# Mutating a nanobody against an archaeal DUF5615 domain-containing protein

The target is a DUF5615 domain-containing protein from Archaea: MILADENIHYSLIKELRRLGFIVFAIIDTELRGISDIELIELANKRSMIILTRDRDFLKKAIRRKVKTGLIYIAIAITKDNYREIAGLISRHLNRARNNLMIVYRDYVEIISLK

The starting nanobody, numbered sequentially along its chain: EVQLVESGGGLVEAGGSLRLSCVASGLTLSSYNLAWFRQVPGQEREFVSHITKSGRNTYYADSVKGRFTISRDNAKNAMYLQMNELKPDDTAVYYCAAFDQKRLSLEDDGFGFFWGQGTQVTVSS

Backbone model:
Amino acid sequence: MILADENIHYSLIKELRRLGFIVFAIIDTELRGISDIELIELANKRSMIILTRDRDFLKKAIRRKVKTGLIYIAIAITKDNYREIAGLISRHLNRARNNLMIVYRDYVEIISLK
Amino acid sequence: EVQLVESGGGLVEAGGSLRLSCVASGLTLSSYNLAWFRQVPGQEREFVSHITKSGRNTYYADSVKGRFTISRDNAKNAMYLQMNELKPDDTAVYYCAAFDQKRLSLEDDGFGFFWGQGTQVTVSS
């Protein structure tokens, strides 16, 4: 299961769902304005991998609190690339578990959450 | 209270078929997306299949695609998994689930994901 942060473009959320992933998106819920700490608590409690574009999650003090997995999208999500970004996430999702996965234009980087 | 109850599990020879059922009480399944997961002891639960709220879209893990078929019957408040060409690797406890991707909460009452109790499927070689 994926928990998409409020700032994830909705076209990416729709494409991930079309590929068969279960995606809970903050923008679909009454949790808009949720803090980073509350988002992490929610993800940890519900066993969800966090999907975000917020650079604050890269800070060691923040990312160390994530127990499930963290996907950080390092590029802007556009109408021209959201399908390719979704494809990268789809192919590499199992590698994001217990790790930080950084998504670039054509590849991903896997880093320890600690 | 909310209950999802799986049935139809059992022992079957490789190449055989089983049909799993999931019946809900305290929850109207027509308002939810529905899924099947499976779990081997000592491993995490594995996605098997899901069907959308409307029933128009179905999704399958690669390991079961072409062999398993998910369906729903809103009138009976039920979901099904037809499992054909069963393999020893399909041996697991199978769980049904109902979920609403718009219902997200730290409190269990507000979280839109409900699990069944599980049914054992054993495929002998």

All structures and outcomes here come from computation, and none has been measured experimentally.

Trial 1. The mutations Q101E, D108S and G112N, all in CDR3, are predicted to underperform the starting design. Binder Q101 lies against target R17, I22 and V23 and hydrogen-bonds to the V23 backbone, whereas glutamate keeps only R17. Serine at 108 trades a salt bridge with target R46 for a backbone hydrogen bond, and N112 makes no steady contact. The framework salt bridge from E44 to target R97 also goes. These polar losses probably outweigh some new packing elsewhere.

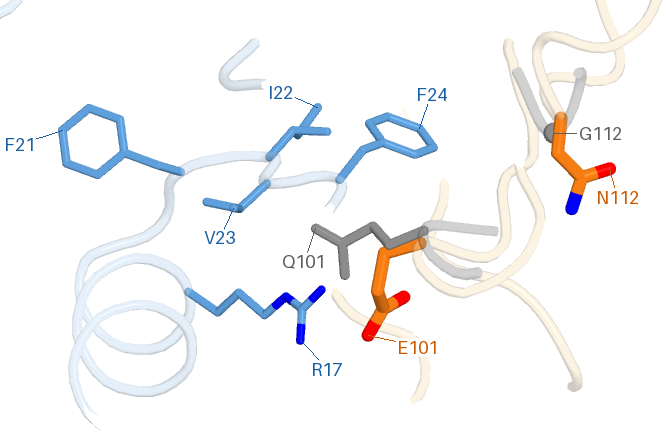
Q101E and G112N near target R17, I22 and F24, with old side chains gray, new ones orange and target residues blue. These views use one predicted model apiece and draw its polar contacts as dashes; only those that persist from model to model count as bonds in the text.

Trial 2. With N33D, Q101P and D108S, predicted binding drops sharply, and no reliable complex emerges. Binder N33, in CDR1, has no steady contact to lose. Proline may restrict CDR3 while removing glutamine's hydrogen bond, and serine cannot form the salt bridge to target R46.

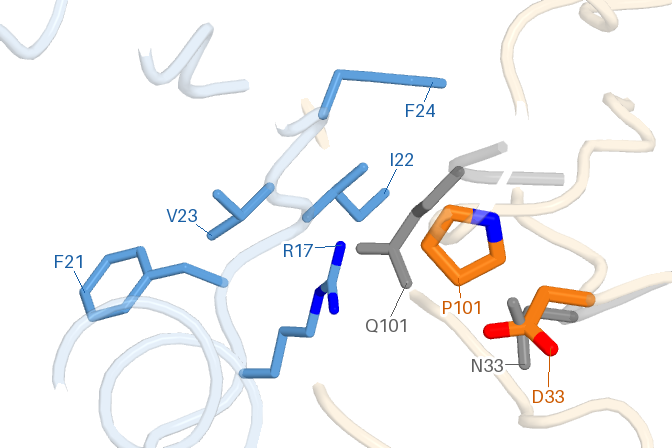
Q101P and N33D with target R17, I22, V23 and F24.

Trial 3. Versus the starting design, N33D, N57D and Q101L are predicted to bind better. Leucine gives up the hydrogen bond and the contacts with target I22 and V23, but keeps R17 and reaches F24, an exposed ring that suits a nonpolar partner. Positions 33 and 57 (CDR2) make no steady contact before or after. Leucine is the likeliest cause, though it is not isolated. All three mutations carry forward as the best design so far.

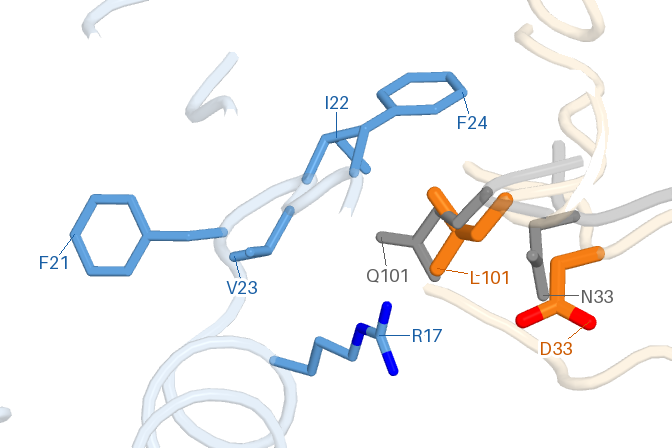
Q101L and N33D with target R17, I22, V23 and F24.

Trial 4. The set L101H, E107I and F111L is predicted to fall far short of the best design so far, with no dependable pose. Binder L101 and F111 both rest on target F24, and F111 also meets R46, so a more polar histidine and a smaller leucine may uncover that patch. E107 bonds to target R46 through its backbone, which isoleucine could in principle still do.

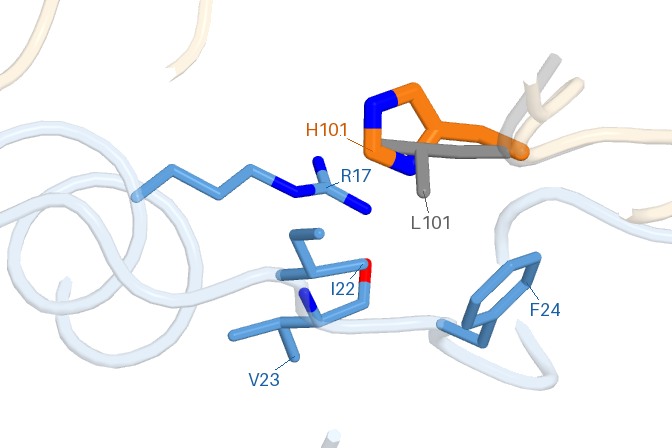
L101H with target R17, I22, V23 and F24.

Trial 5. Given F99L, L101F and F113K, modelled binding falls steeply and the binder cannot be placed with confidence. Binder F99 contacts target I22, while F113 covers M1, I22 and F24. Shrinking one ring and replacing the other with a charge plausibly spoils this hydrophobic cluster, so phenylalanine at 101 cannot be judged separately.

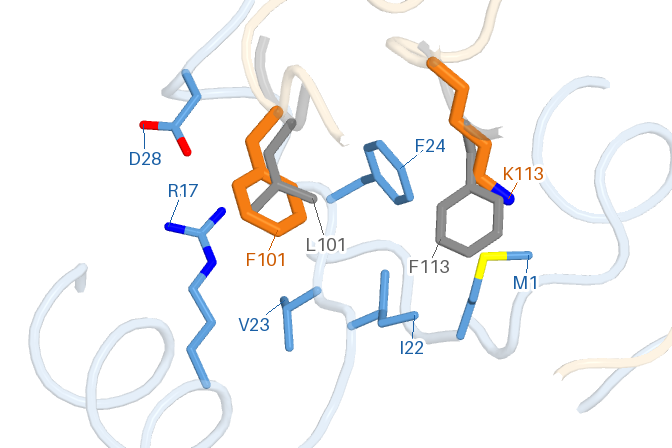
L101F and F113K with target M1, R17, I22 and F24.

Trial 6. Against the best design so far, L101E, R103S and D108S are expected to bind far worse, and they yield no trustworthy complex. Binder R103 only grazes target F24. The likelier costs are the acid replacing leucine beside F24 and the missing salt bridge to target R46.

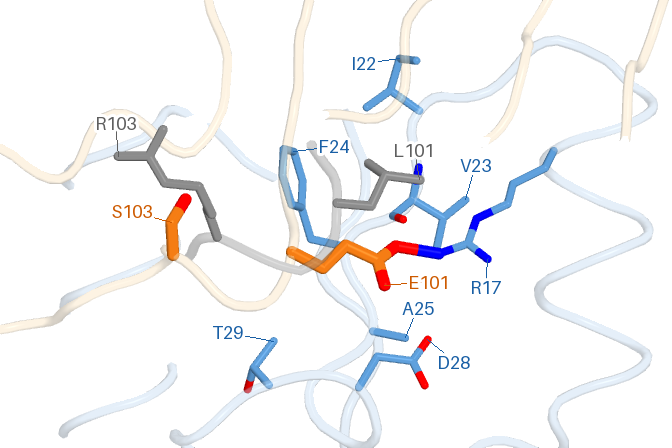
L101E and R103S with target R17, F24, D28 and T29.

Trial 7. L101E alone is predicted to underperform the best design so far by a wide margin, again without a reliable pose. This mutation is therefore enough to account for trial 6. Target R17 might look like a partner for an acid, but the cost of burying a carboxylate near F24 seems to dominate.

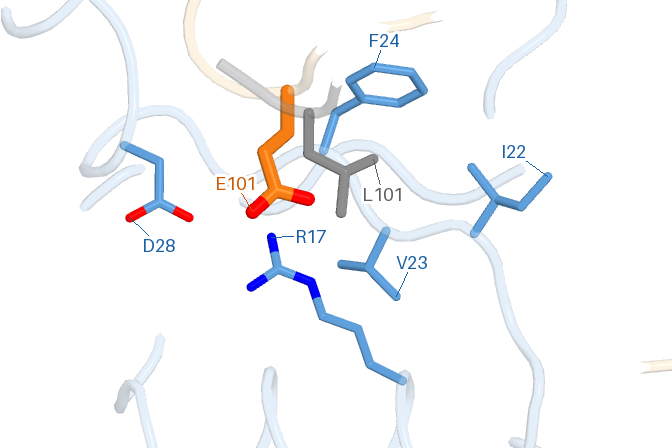
L101E with target R17, I22, F24 and D28.

Trial 8. With L101I, predicted binding drops. Isoleucine still touches target R17 but loses F24, and binder L106 slips off target K45. Since the two side chains are equally large and similarly hydrophobic, shape probably matters, with isoleucine's branch near the backbone limiting its reach.

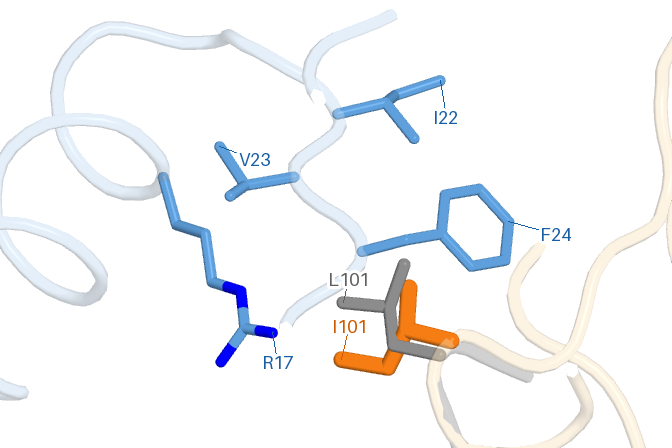
L101I with target R17, I22, V23 and F24.

Trial 9. Versus the best design so far, L101E, D108S and D109N are predicted to bind much worse, and the pose is unresolved. Binder D109 has no steady contact, while D108 supplies the salt bridge to target R46. Because L101E does this much damage alone, little is learned about removing those two acids.

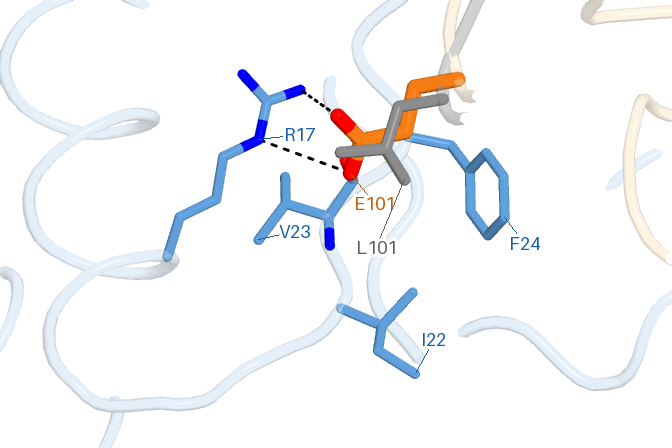
L101E with target R17, I22, V23 and F24.

Trial 10. The set D100F, K102Y and S105W is computed to trail the best design so far badly, with no convincing placement. Binder D100 just brushes target F24, K102 just brushes D28 and T29, and S105 bonds to R46 through its backbone. Three bulky rings may distort CDR3, but the contacts do not identify a cause.

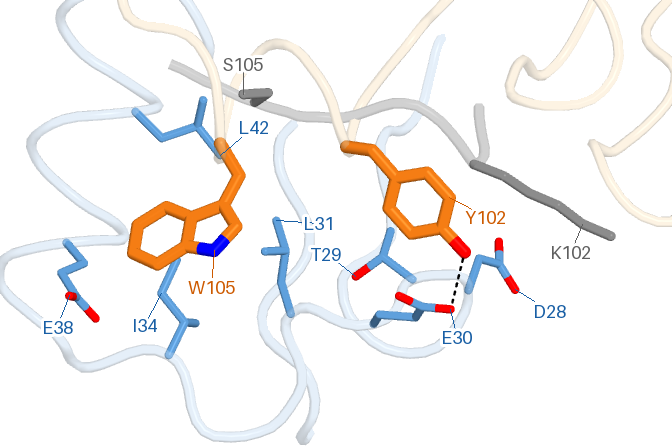
S105W and K102Y with target D28, T29, L31 and L42.

Trial 11. Given Y59F, L106M and D108E, predicted binding stays about level. Methionine reproduces leucine's packing along target E41, L42 and K45 and its backbone bond to R46. The longer glutamate forms salt bridges with both K45 and R46, while phenylalanine at 59, in CDR2, nearly loses target R18. Gain and loss may cancel, and the best design so far is unchanged.

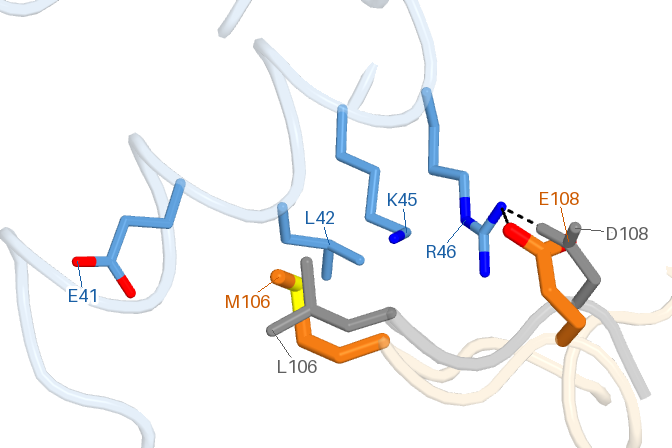
L106M and D108E with target E41, L42, K45 and R46.

Trial 12. Compared with the best design so far, L101G is expected to bind far worse, and no credible complex forms. Glycine leaves no side chain to meet target R17 and F24, and it may also loosen CDR3.

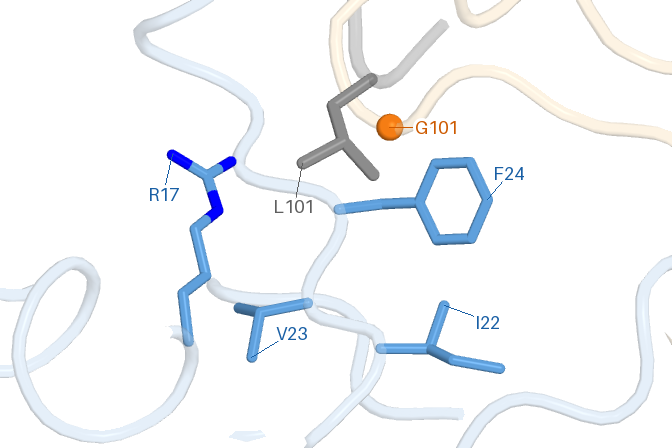
L101G with target R17, I22, V23 and F24.

Trial 13. Together, Y59N, K102Y and F113H are predicted to underperform the best design so far. Binder N59 leaves target R18 and hydrogen-bonds to the G20 backbone, as does binder H50, while Y102 settles against target D28. H113 bonds to target R46 but abandons M1, I22 and F24, and binder L106 loses target E41 and K45. The new hydrogen bonds apparently do not repay the lost packing.

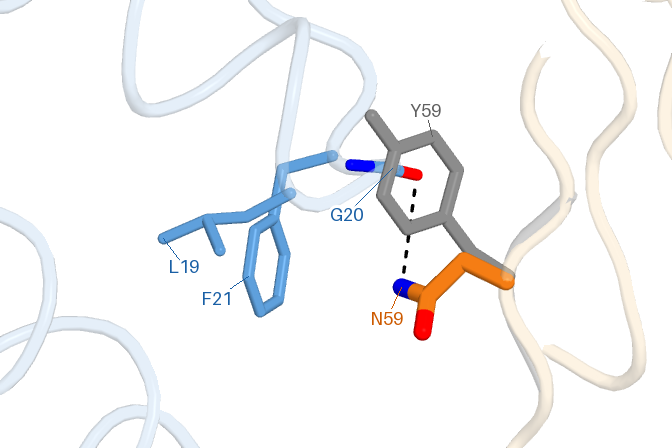
Y59N with target L19, G20 and F21, the old binder laid onto the new pose.

Trial 14. With L104S, G112R and F113Y, computed binding drops steeply and the pose becomes uncertain. Binder L104 nestles among target F24, T29, L31 and L42, a largely nonpolar site that serine would leave underfilled. Arginine at 112 and a hydroxyl at 113 could also disturb the region around target F24.

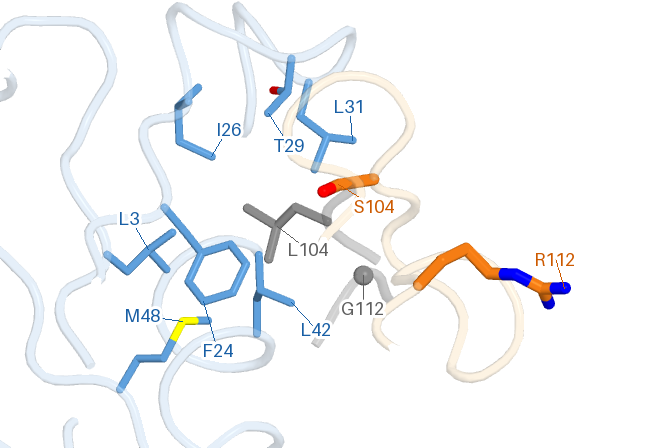
L104S and G112R with target F24, T29, L31 and L42.

Trial 15. Versus the best design so far, D100N, L106S and F111W are predicted to bind worse. Position 100 still only skims target F24. Tryptophan keeps target F24 and R46 and adds M48. Serine makes backbone bonds to target K45 and R46 but loses leucine's packing along that helix, and binder L101 loses target R17. These two losses are the likeliest explanation.

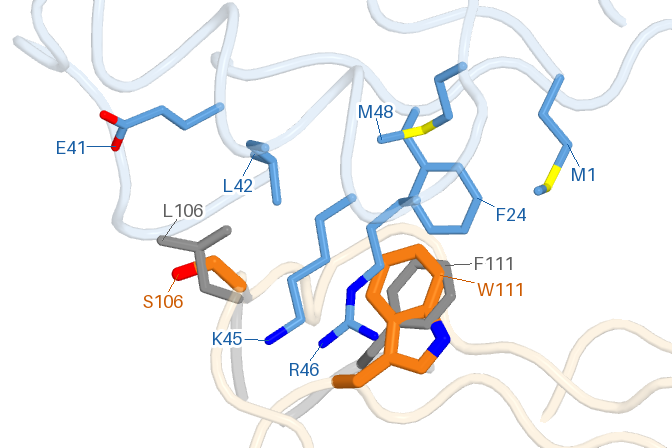
L106S and F111W with target F24, L42, K45, R46 and M48.

Trial 16. The set L104K, L106W and D108N is predicted to lag far behind the best design so far, with no reliable fit. Lysine brings a charge to the nonpolar site by target F24 and L31, tryptophan may crowd the helix at L42, and asparagine cannot form a salt bridge with R46. Any of these could be responsible.

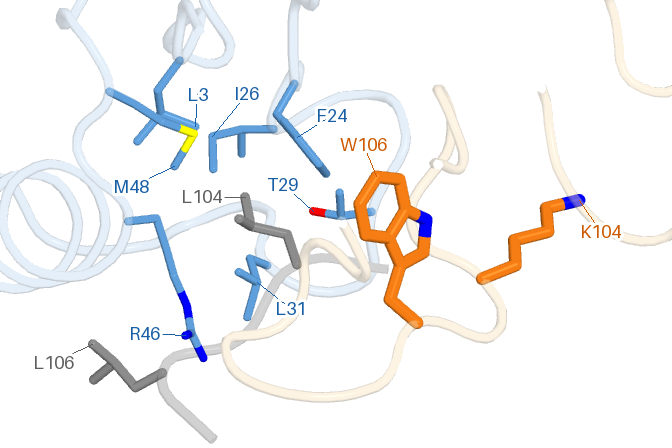
L104K and L106W with target F24, L31 and R46, the variant laid onto the earlier design's pose.

Trial 17. Given L104K, L106E and F111P, expected binding falls sharply and no dependable complex is found. Two leucines that share target L42 become charged, and proline removes the ring lying against target F24 and R46. Much of CDR3's hydrophobic face probably goes with them.

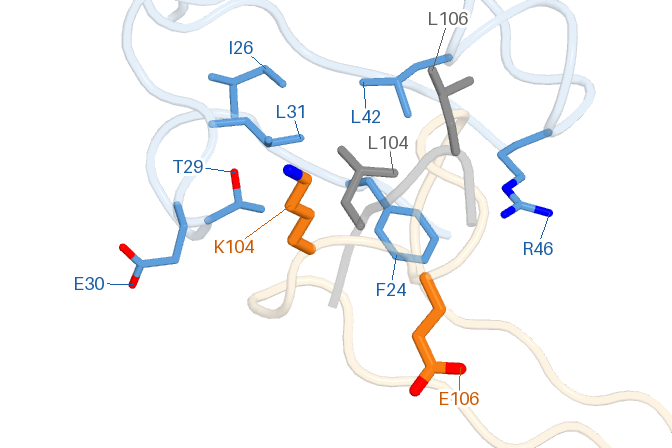
L104K and L106E with target F24, L31, L42 and R46, the variant laid onto the earlier design's pose.

Trial 18. Against the best design so far, L101Y is predicted to bind better. Tyrosine keeps leucine's contacts with target R17 and F24 and recovers glutamine's with I22 and V23, including the hydrogen bond to the V23 backbone. Binder L104 and F111 also gain target M48. A broad ring with a polar tip seems to supply both the packing and the hydrogen bond, and this mutation is kept.

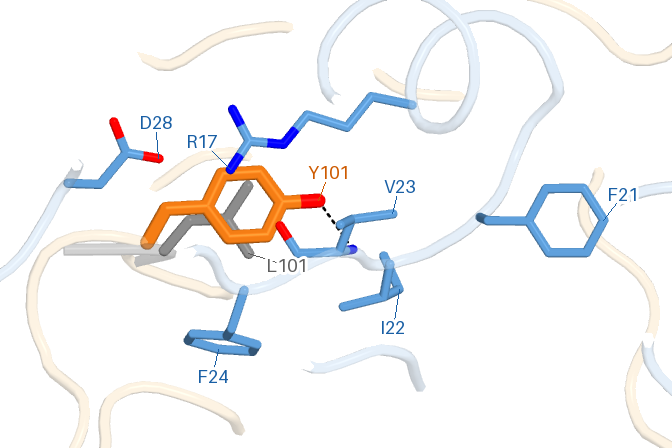
L101Y with target R17, I22, V23 and F24.

The best design overall carries N33D, N57D and Q101Y relative to the start. It is predicted to bind far better than the starting nanobody, though its modelled interface is only moderately confident.

Its sequence is: EVQLVESGGGLVEAGGSLRLSCVASGLTLSSYDLAWFRQVPGQEREFVSHITKSGRDTYYADSVKGRFTISRDNAKNAMYLQMNELKPDDTAVYYCAAFDYKRLSLEDDGFGFFWGQGTQVTVSS

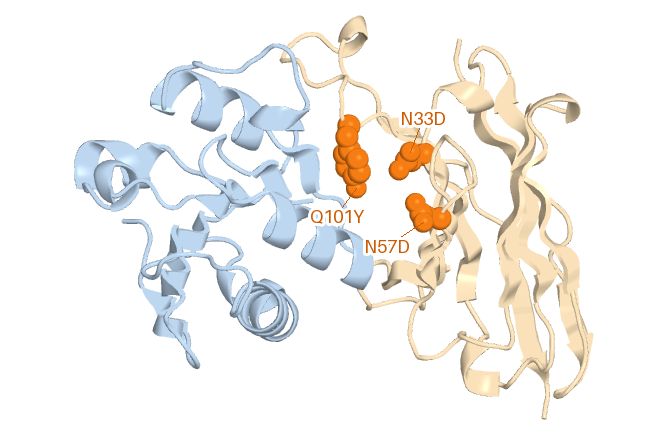
The whole final complex, with the target pale blue, the binder pale orange and side chains that differ from the start as orange spheres.

The predictions favor a binder whose CDR3 covers the target's hydrophobic patch around I22 and F24. The clearest evidence is at binder position 101, where tyrosine packs across that patch and bonds to the backbone of target V23. Leucine comes next, isoleucine does worse, and glutamate and glycine do far worse.

Mostly from combined mutations, and so less firmly, they also favor leucine at 104, leucine or methionine at 106, and phenylalanine at 99, 111 and 113. Target R46 appears to suit an acid at binder 108 together with backbone bonds from 105 to 107. Outside CDR3, binder F37, F47 and Y59 rest on target I22, G20 and R18 respectively, and binder E44 pairs with target R97. The changes to avoid are charged or small side chains at the hydrophobic positions, and new hydrogen bonds that come at the expense of packing.